# Shaping a minibinder against a DUF1573 protein

The starting design is a 79-residue minibinder that lays its β-sheet against a DUF1573 domain-containing protein from Bacteroidota, pairing one strand with a strand of the target. All structures and binding outcomes here are computational estimates, and none has been measured.

Target sequence: MKSVLLALVLSLFTFNSNAQNKIGEITFDKDIIDYGNISTADSGVRTFTFTNTGDAPLTISKVKTSCGCTVPNYEKAAIMPGETGEIEVKYDTKRKGKFSKTLMVTSNASNKNVQLKIKGHITTDAVAINQ

Starting binder: DDYYYYFKKEGDEKYLYFYDGKNDIYYFFYYDGDDYFLFITYKEDGYDLEKAYPFEKKDDFIEFLKENDLYDVYLEYFA

The two are predicted to dock like this:
């Protein structure tokens, strides 16, 4: 009788300890997107895809860039464990030349700050016919 | 003009855009109320290249600024 009661109390204490260490983890399929060689008339929109590879809800609080030439868009709602999310980026393709830009993604994940990169080369309208 | 800047404080957030015209380097310093961030944009071989640094500890941010002759920026805008 007393030994069974002690075992029940001990099992209750051990049951509670495993629930306190859950955290999200953000894992991107690719952390760099190369636009390649494109023209000023081409779309500047690209998409980063990630998975919550942790065991708690994941929320992106911000995506920061250095200038208005690089505009991110992301889902504000929590991403559940095993679910995927997207970060869309629009680069201003009127800005001719070679570029490399960083998106700083901040979240409640264990990897709090993650860098994404876009790069490419934008020229005046594509020369299609002689090449 | 060799140098341009724009500083904005919005609640707990701080934004400093700084252009070094002598070296053709753009700096973006950002404090989000918790962490510090620095984006450095410069030209190399015809590229607009950018390096970005998150600093989750203030002392790491200060140390980086000291090592790069930017500690005056910390004292004026972020101290």
């Amino acid at each position: 009788m007393k030994s069974v009661l002690l075992a029940l109390v001990l099992s209750l204490f051990t049951f509670n300890s495993n629930a306190q260490n859950k955290i999200g983890e953000i894992t991107f399929d690719k952390d760099i997107i190369d636009y390649g060689n494109i023209s000023t008339a081409d779309s500047g929109v690209r998409t980063f895809t990630f998975t919550n590879t942790g065991d708690a809800p994941l929320t992106i609080s911000k995506v920061k860039t250095s200038c208005g030439c690089t505009v991110p868009n992301y889902e504000k709602a929590a991403i559940m464990p095993g679910e995927t999310g997207e970060i869309e980026v629009k680069y201003d393709t009127k800005r001719k030349g070679k570029f490399s830009k960083t998106l700083m993604v901040t979240s409640n994940a264990s990897n709090k700050n993650v860098q994404l990169k876009i790069k490419g080369h934008i020229t005046t309208d594509a020369v299609a016919i002689n090449q | 003009d060799d140098y341009y800047y724009y500083f904005k404080k919005e609640g707990d957030e701080k934004y400093l855009y700084f252009y070094d015209g002598k070296n053709d380097i753009y700096y973006f310093f950002y404090y989000d109320g918790d962490d510090y961030f620095l984006f450095i944009t410069y030209k190399e071989d015809g590229y607009d290249l950018e390096k970005a640094y998150p600093f989750e500890k203030k002392d790491d941010f200060i140390e980086f600024l000291k090592e790069n002759d930017l500690y005056d920026v910390y004292l004026e805008y972020f101290a």

Binder D48 and D50's forerunner aside, the pairing is easy to follow: the backbone of binder D48 and E50 hydrogen-bonds to that of target K98 and S100. Binder F28 and F39 cover target K64, T65 and S66, while binder F37 and P54 rest on target M104 and N113. Several binder acids meet the target's lysines and R95.

Each trial edits the baseline, the best design so far. Binder residues discussed here are numbered 56 or lower, and target residues 62 or higher.

## The pairing strand and nearby loops

What happens with D32N, Y47D and E56F? Binder D32 forms a salt bridge with target K62, Y47 lies against K98, and E56 touches K112 and hydrogen-bonds to N113. The result is a large predicted loss. D47 still meets K98, but N32 and F56 only graze the target. Losing the polar contacts of both loops may matter, as may removing the ring at 47.

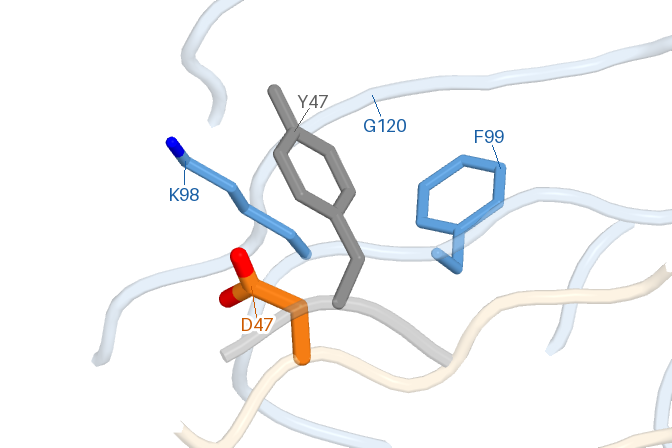
Y47D near target K98, F99 and G120, with the old side chain gray, the new one orange and target residues blue. The close-ups each come from a single predicted structure, whose polar contacts are dashed; the text counts only contacts that most of the models share.

How do F39A, E50M and E56D fare? Binder F39 covers target K64 to S66 and T102, E50 bonds to S66 and K101, and E56 reaches K112 and N113. These edits are predicted to destabilize the complex greatly. No reliable binding arrangement emerges, plausibly because a broad ring and a central acid disappear together.

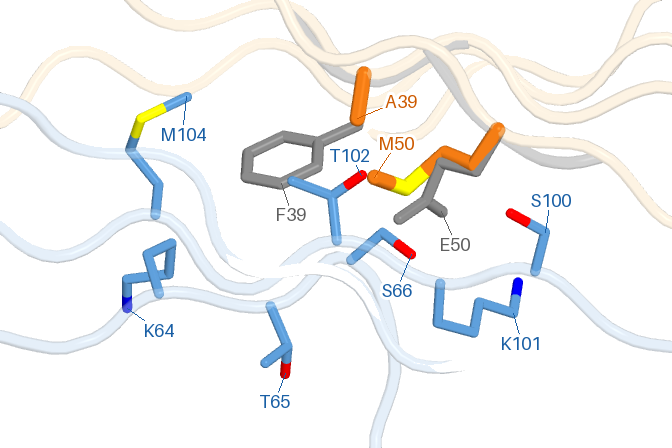
E50M and F39A laid onto the earlier design's pose, near target K64 to S66 and S100 to T102.

What about D35Y with Y47E? Binder D35 pairs with target K112 and hydrogen-bonds to N113, while Y47 leans on K98. The pair is expected to reduce affinity. Y35 rests against T106 and K112, and E47 gains a salt bridge to K98. However, neither 34 nor 35 now bridges to K112, which may outweigh that addition.

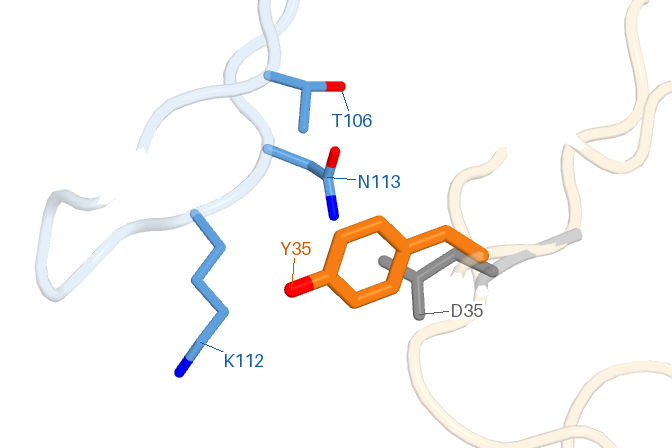
D35Y beside target T106, K112 and N113.

What follows from G46D and E50W? Binder G46 only brushes target K98, whereas E50 engages S66 and S100 to T102. The modelled interaction gets much weaker, and the binder cannot be placed with certainty. A bulky indole probably suits this polar site poorly, though replacing the flexible glycine could also contribute.

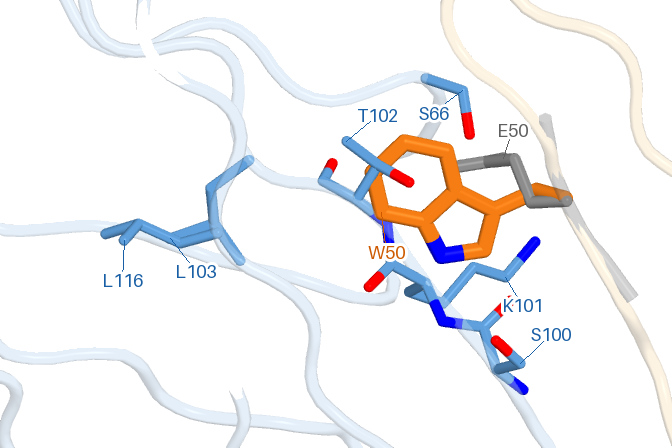
E50W laid onto the earlier design's pose, near target S66, S100, K101 and T102.

How does the design respond to L49T and E50D? Binder L49 grazes target S100, and E50 holds a hydrogen bond to S66 and a salt bridge to K101. This is a predicted gain, and both edits enter the baseline. D50 keeps the glutamate's contacts, and binder Y47 now reaches F99, although F28 slips off K64 and T65. The contacts offer no clear explanation; the shorter acid may fit more neatly, or threonine may steady the strand.

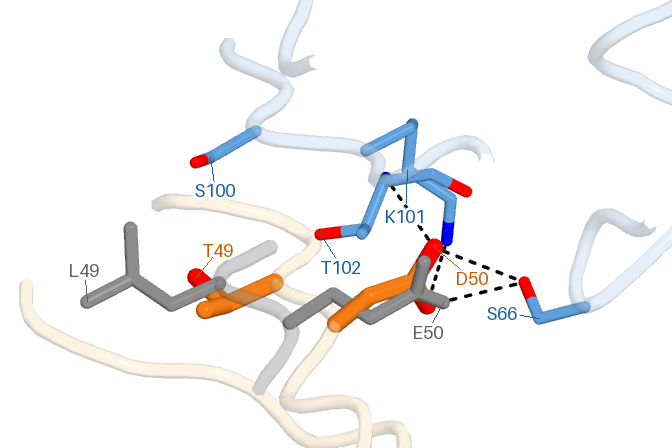
E50D and L49T with target S66, S100, K101 and T102.

What do T41I and Y47W do? Binder T41 hardly reaches target S66 and K101, while Y47 lies on K98 and F99. The edits are expected to enhance affinity, and both are carried forward. I41 settles against S66, and W47 extends to K119 while keeping the tyrosine's partners. Binder Y17 also gains a hydrogen bond to the S66 backbone. Extra nonpolar surface probably helps, since a lysine's long carbon chain offers packing as well as a charged tip.

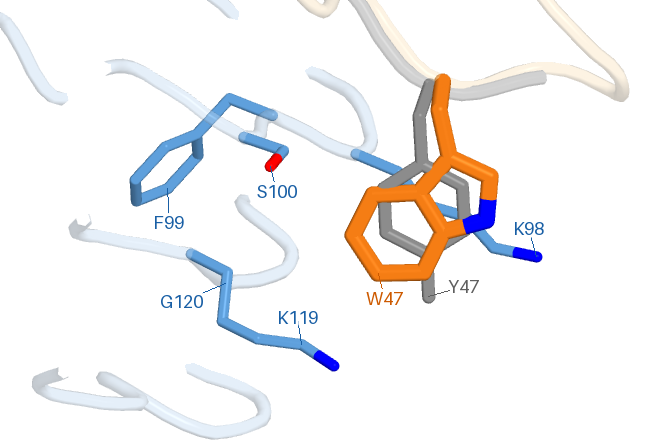
Y47W among target K98, F99, S100, K119 and G120.

Where do D34E and K43Y lead? Binder D34 forms a salt bridge with target K112, and K43 has no lasting partner. The pair is predicted to be harmless but brings no clear gain, so the baseline stays. E34 keeps the bridge and Y43 remains unengaged, suggesting that either acid serves at 34.

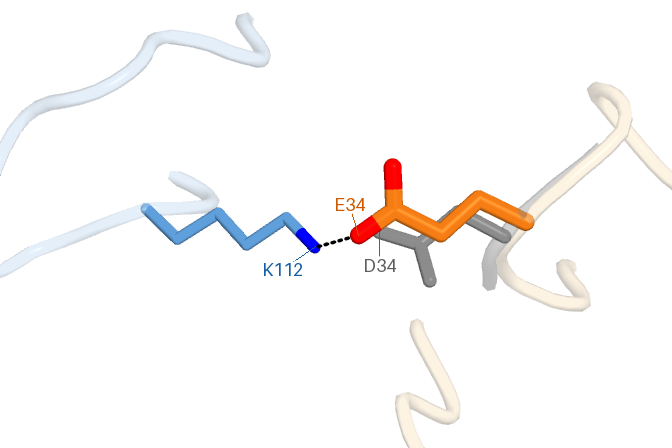
D34E next to target K112.

What is the effect of W47D and D48Q? Binder W47 covers target K98, F99 and K119, and D48 forms salt bridges with R95 and K101. A large loss is predicted. D47 touches only K98, while Q48 preserves the backbone pairing but trades the salt bridges for a hydrogen bond to R95. Strand pairing apparently needs support from the side chains.

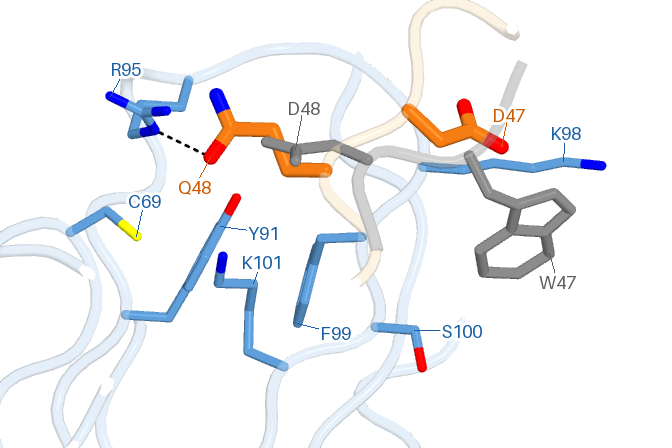
D48Q and W47D near target R95, K98, F99 and K101.

## The sheet face and the strand beside it

How do K14Y and F39Y play out? Binder K14 makes no consistent contact, while F39 sits on target K64, T65 and S66. Together they are predicted to be harmful. Y14 finds no partner and Y39 keeps the same ones, but binder Y15 leaves K64. The contacts explain little, though the added hydroxyl at 39 may be awkward to bury.

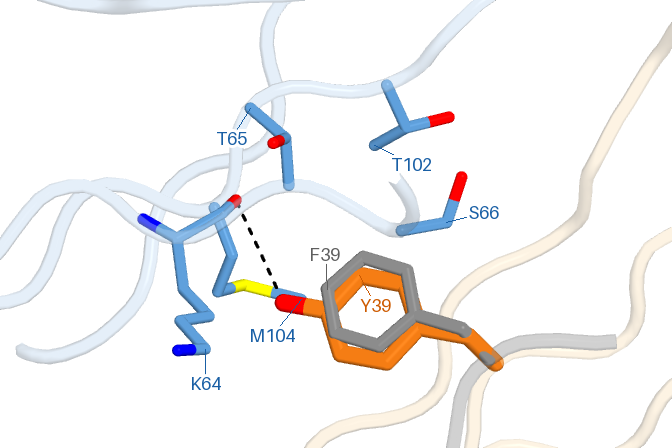
F39Y against target K64, T65, S66, T102 and M104.

What comes of Y15E, Y26T and F28L? Binder Y15 and F28 both lean on target K64, and Y26 has no regular contact. The modelled interaction gets stronger, and all three edits join the baseline. E15 forms a salt bridge with K64, L28 rests on S66, and T26 stays unengaged. With binder Y30 and F39 still against K64, a complementary charge may be worth more there than additional rings.

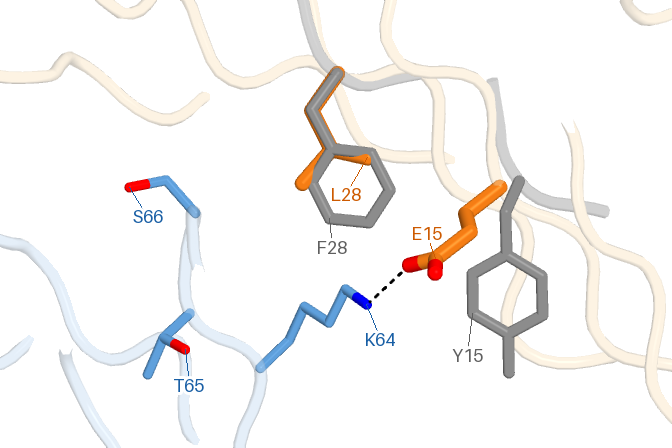
F28L and Y15E facing target K64, T65 and S66.

What if D32S, F39L and D48Y are combined? Binder D32 now just skims target T106, F39 covers K64 to S66, and D48 pairs with R95 and K101. Affinity is expected to fall sharply, and no dependable pose is found. Losing the ring at 39 and the charge at 48 seems a likelier cause than the peripheral edit at 32.

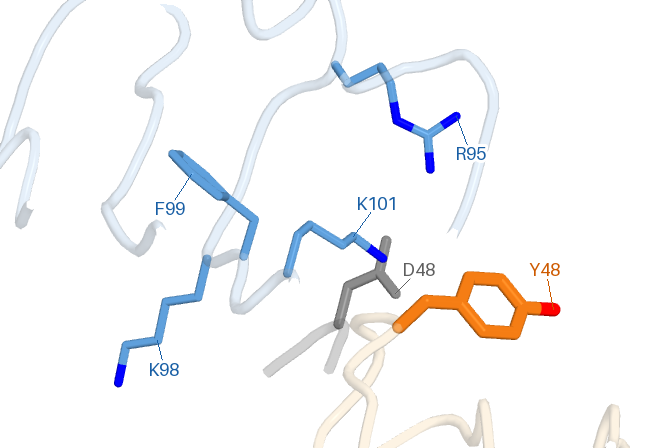
D48Y with target R95, K98, F99 and K101.

How do D35N, F37Y and A52V compare with the baseline? Binder D35 bonds to target K112 and N113, F37 lies on M104 and N113, and A52 touches T102 and makes a backbone hydrogen bond to Q115. The set is predicted to destabilize the complex. Y37 gains a hydrogen bond to T106 and V52 reaches M104, but N35 scarcely meets its former partners. The new contacts probably fail to repay the looser hold on K112 and N113.

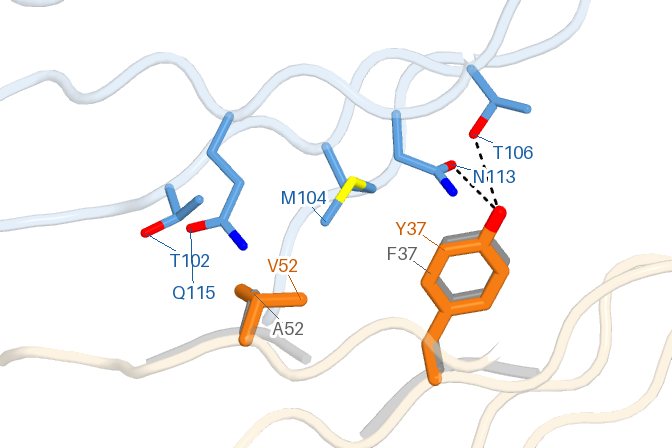
A52V and F37Y near target T102, M104, T106, N113 and Q115.

## The middle of the pairing strand

What results from T49L and D50T? Binder T49 now hydrogen-bonds to the backbone of target S100, and D50 nestles among S66, K101 and T102. The predicted loss is large. L49 gives up its hydrogen bond, while T50 keeps the strand pairing and bonds to S66 and K101 but no longer packs against S66 or T102. Binder W47 also leaves K119. Both edits may loosen the strand's fit, and D50T removes a negative charge beside a lysine.

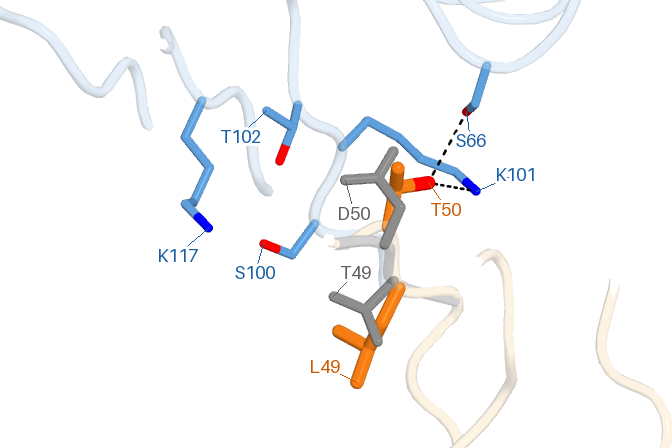
D50T and T49L beside target S66, S100, K101 and T102.

And what about F37L, D50L and P54S? Binder F37 and P54 share target M104 and N113, while D50 hydrogen-bonds to S66 and T102. This trial is predicted to be very harmful, leaving the binder without a well-defined placement. Leucine's side chain cannot make aspartate's hydrogen bonds, and the other edits probably thin the cover over M104.

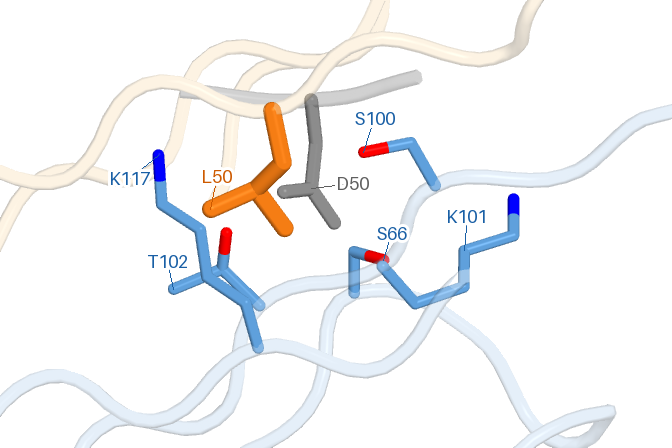
D50L near target S66, S100, K101 and T102.

## Around target K64 and S66

What do D34S and F39L bring? Binder D34 pairs with target K112, and F39 spans K64, T65 and S66. They are expected to reduce affinity greatly. S34 only brushes K112, L39 retains S66 alone, and binder Y17 and L28 lose their hold on S66. The ring may organize this whole patch, though the missing salt bridge could share the blame.

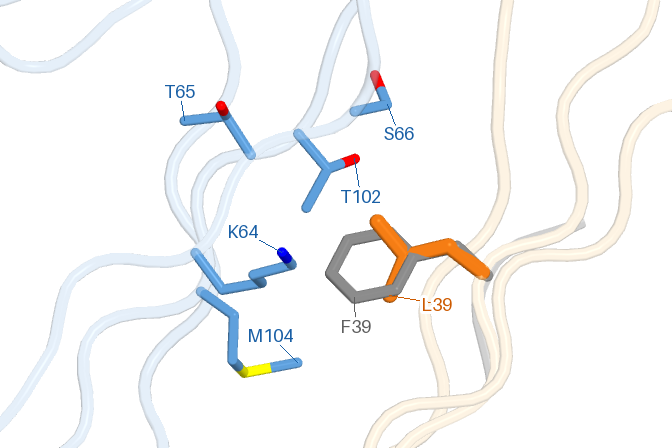
F39L with target K64, T65, S66, T102 and M104.

How do E15L and L28K turn out? Binder E15 forms a salt bridge with target K64, and L28 rests on S66. The modelled interaction gets weaker. L15 has no stable contact, while K28 still touches S66. Removing an acid and adding a positive charge near K64 probably spoils the electrostatic match.

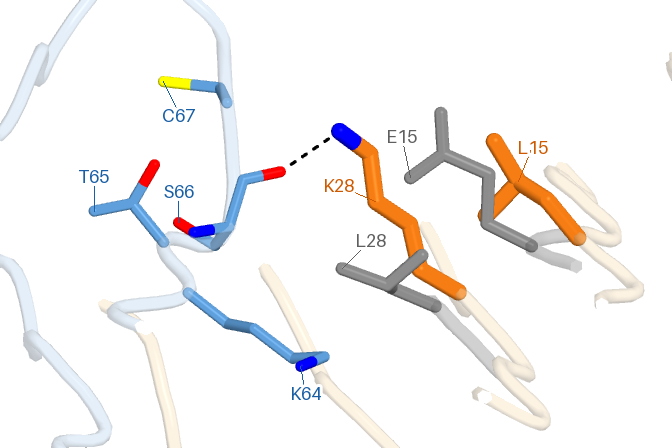
L28K and E15L near target K64, T65, S66 and C67.

## The interface as a whole

The best design carries Y15E, Y26T, F28L, T41I, Y47W, L49T and E50D. It shows a large predicted gain over the start, and its interface is modelled with confidence.

Final binder: DDYYYYFKKEGDEKELYFYDGKNDITYLFYYDGDDYFLFIIYKEDGWDTDKAYPFEKKDDFIEFLKENDLYDVYLEYFA

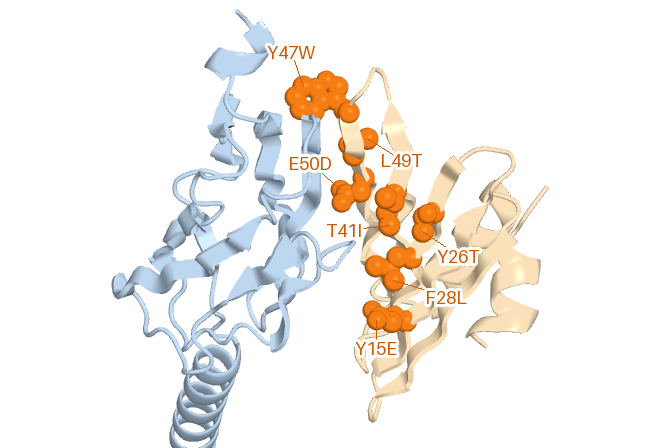
The whole final complex, with the target pale blue, the binder pale orange and side chains that differ from the start as orange spheres.

What does this target want from a binder? Edits always came in groups, so the role of each position is inferred. The predictions favor a strand paired with target K98 to S100, carrying tryptophan at 47 for K98, F99 and K119, and an acid at 48 for R95 and K101. Threonine at 49 and aspartate at 50 complete the fit against S100, S66 and T102.

On the binder's sheet face, they favor phenylalanine at 39 over target K64 to S66, aliphatic side chains at 28 and 41 beside S66, and F37 and P54 over M104. Around the rim, binder acids at 13, 15, 34 and 35 complement target K62, K64 and K112.

The predictions argue against shrinking F39 or adding a hydroxyl to it, replacing the ring at 47 with an acid, putting a hydrophobic side chain at 50, and neutralizing the acids that face this lysine-rich surface.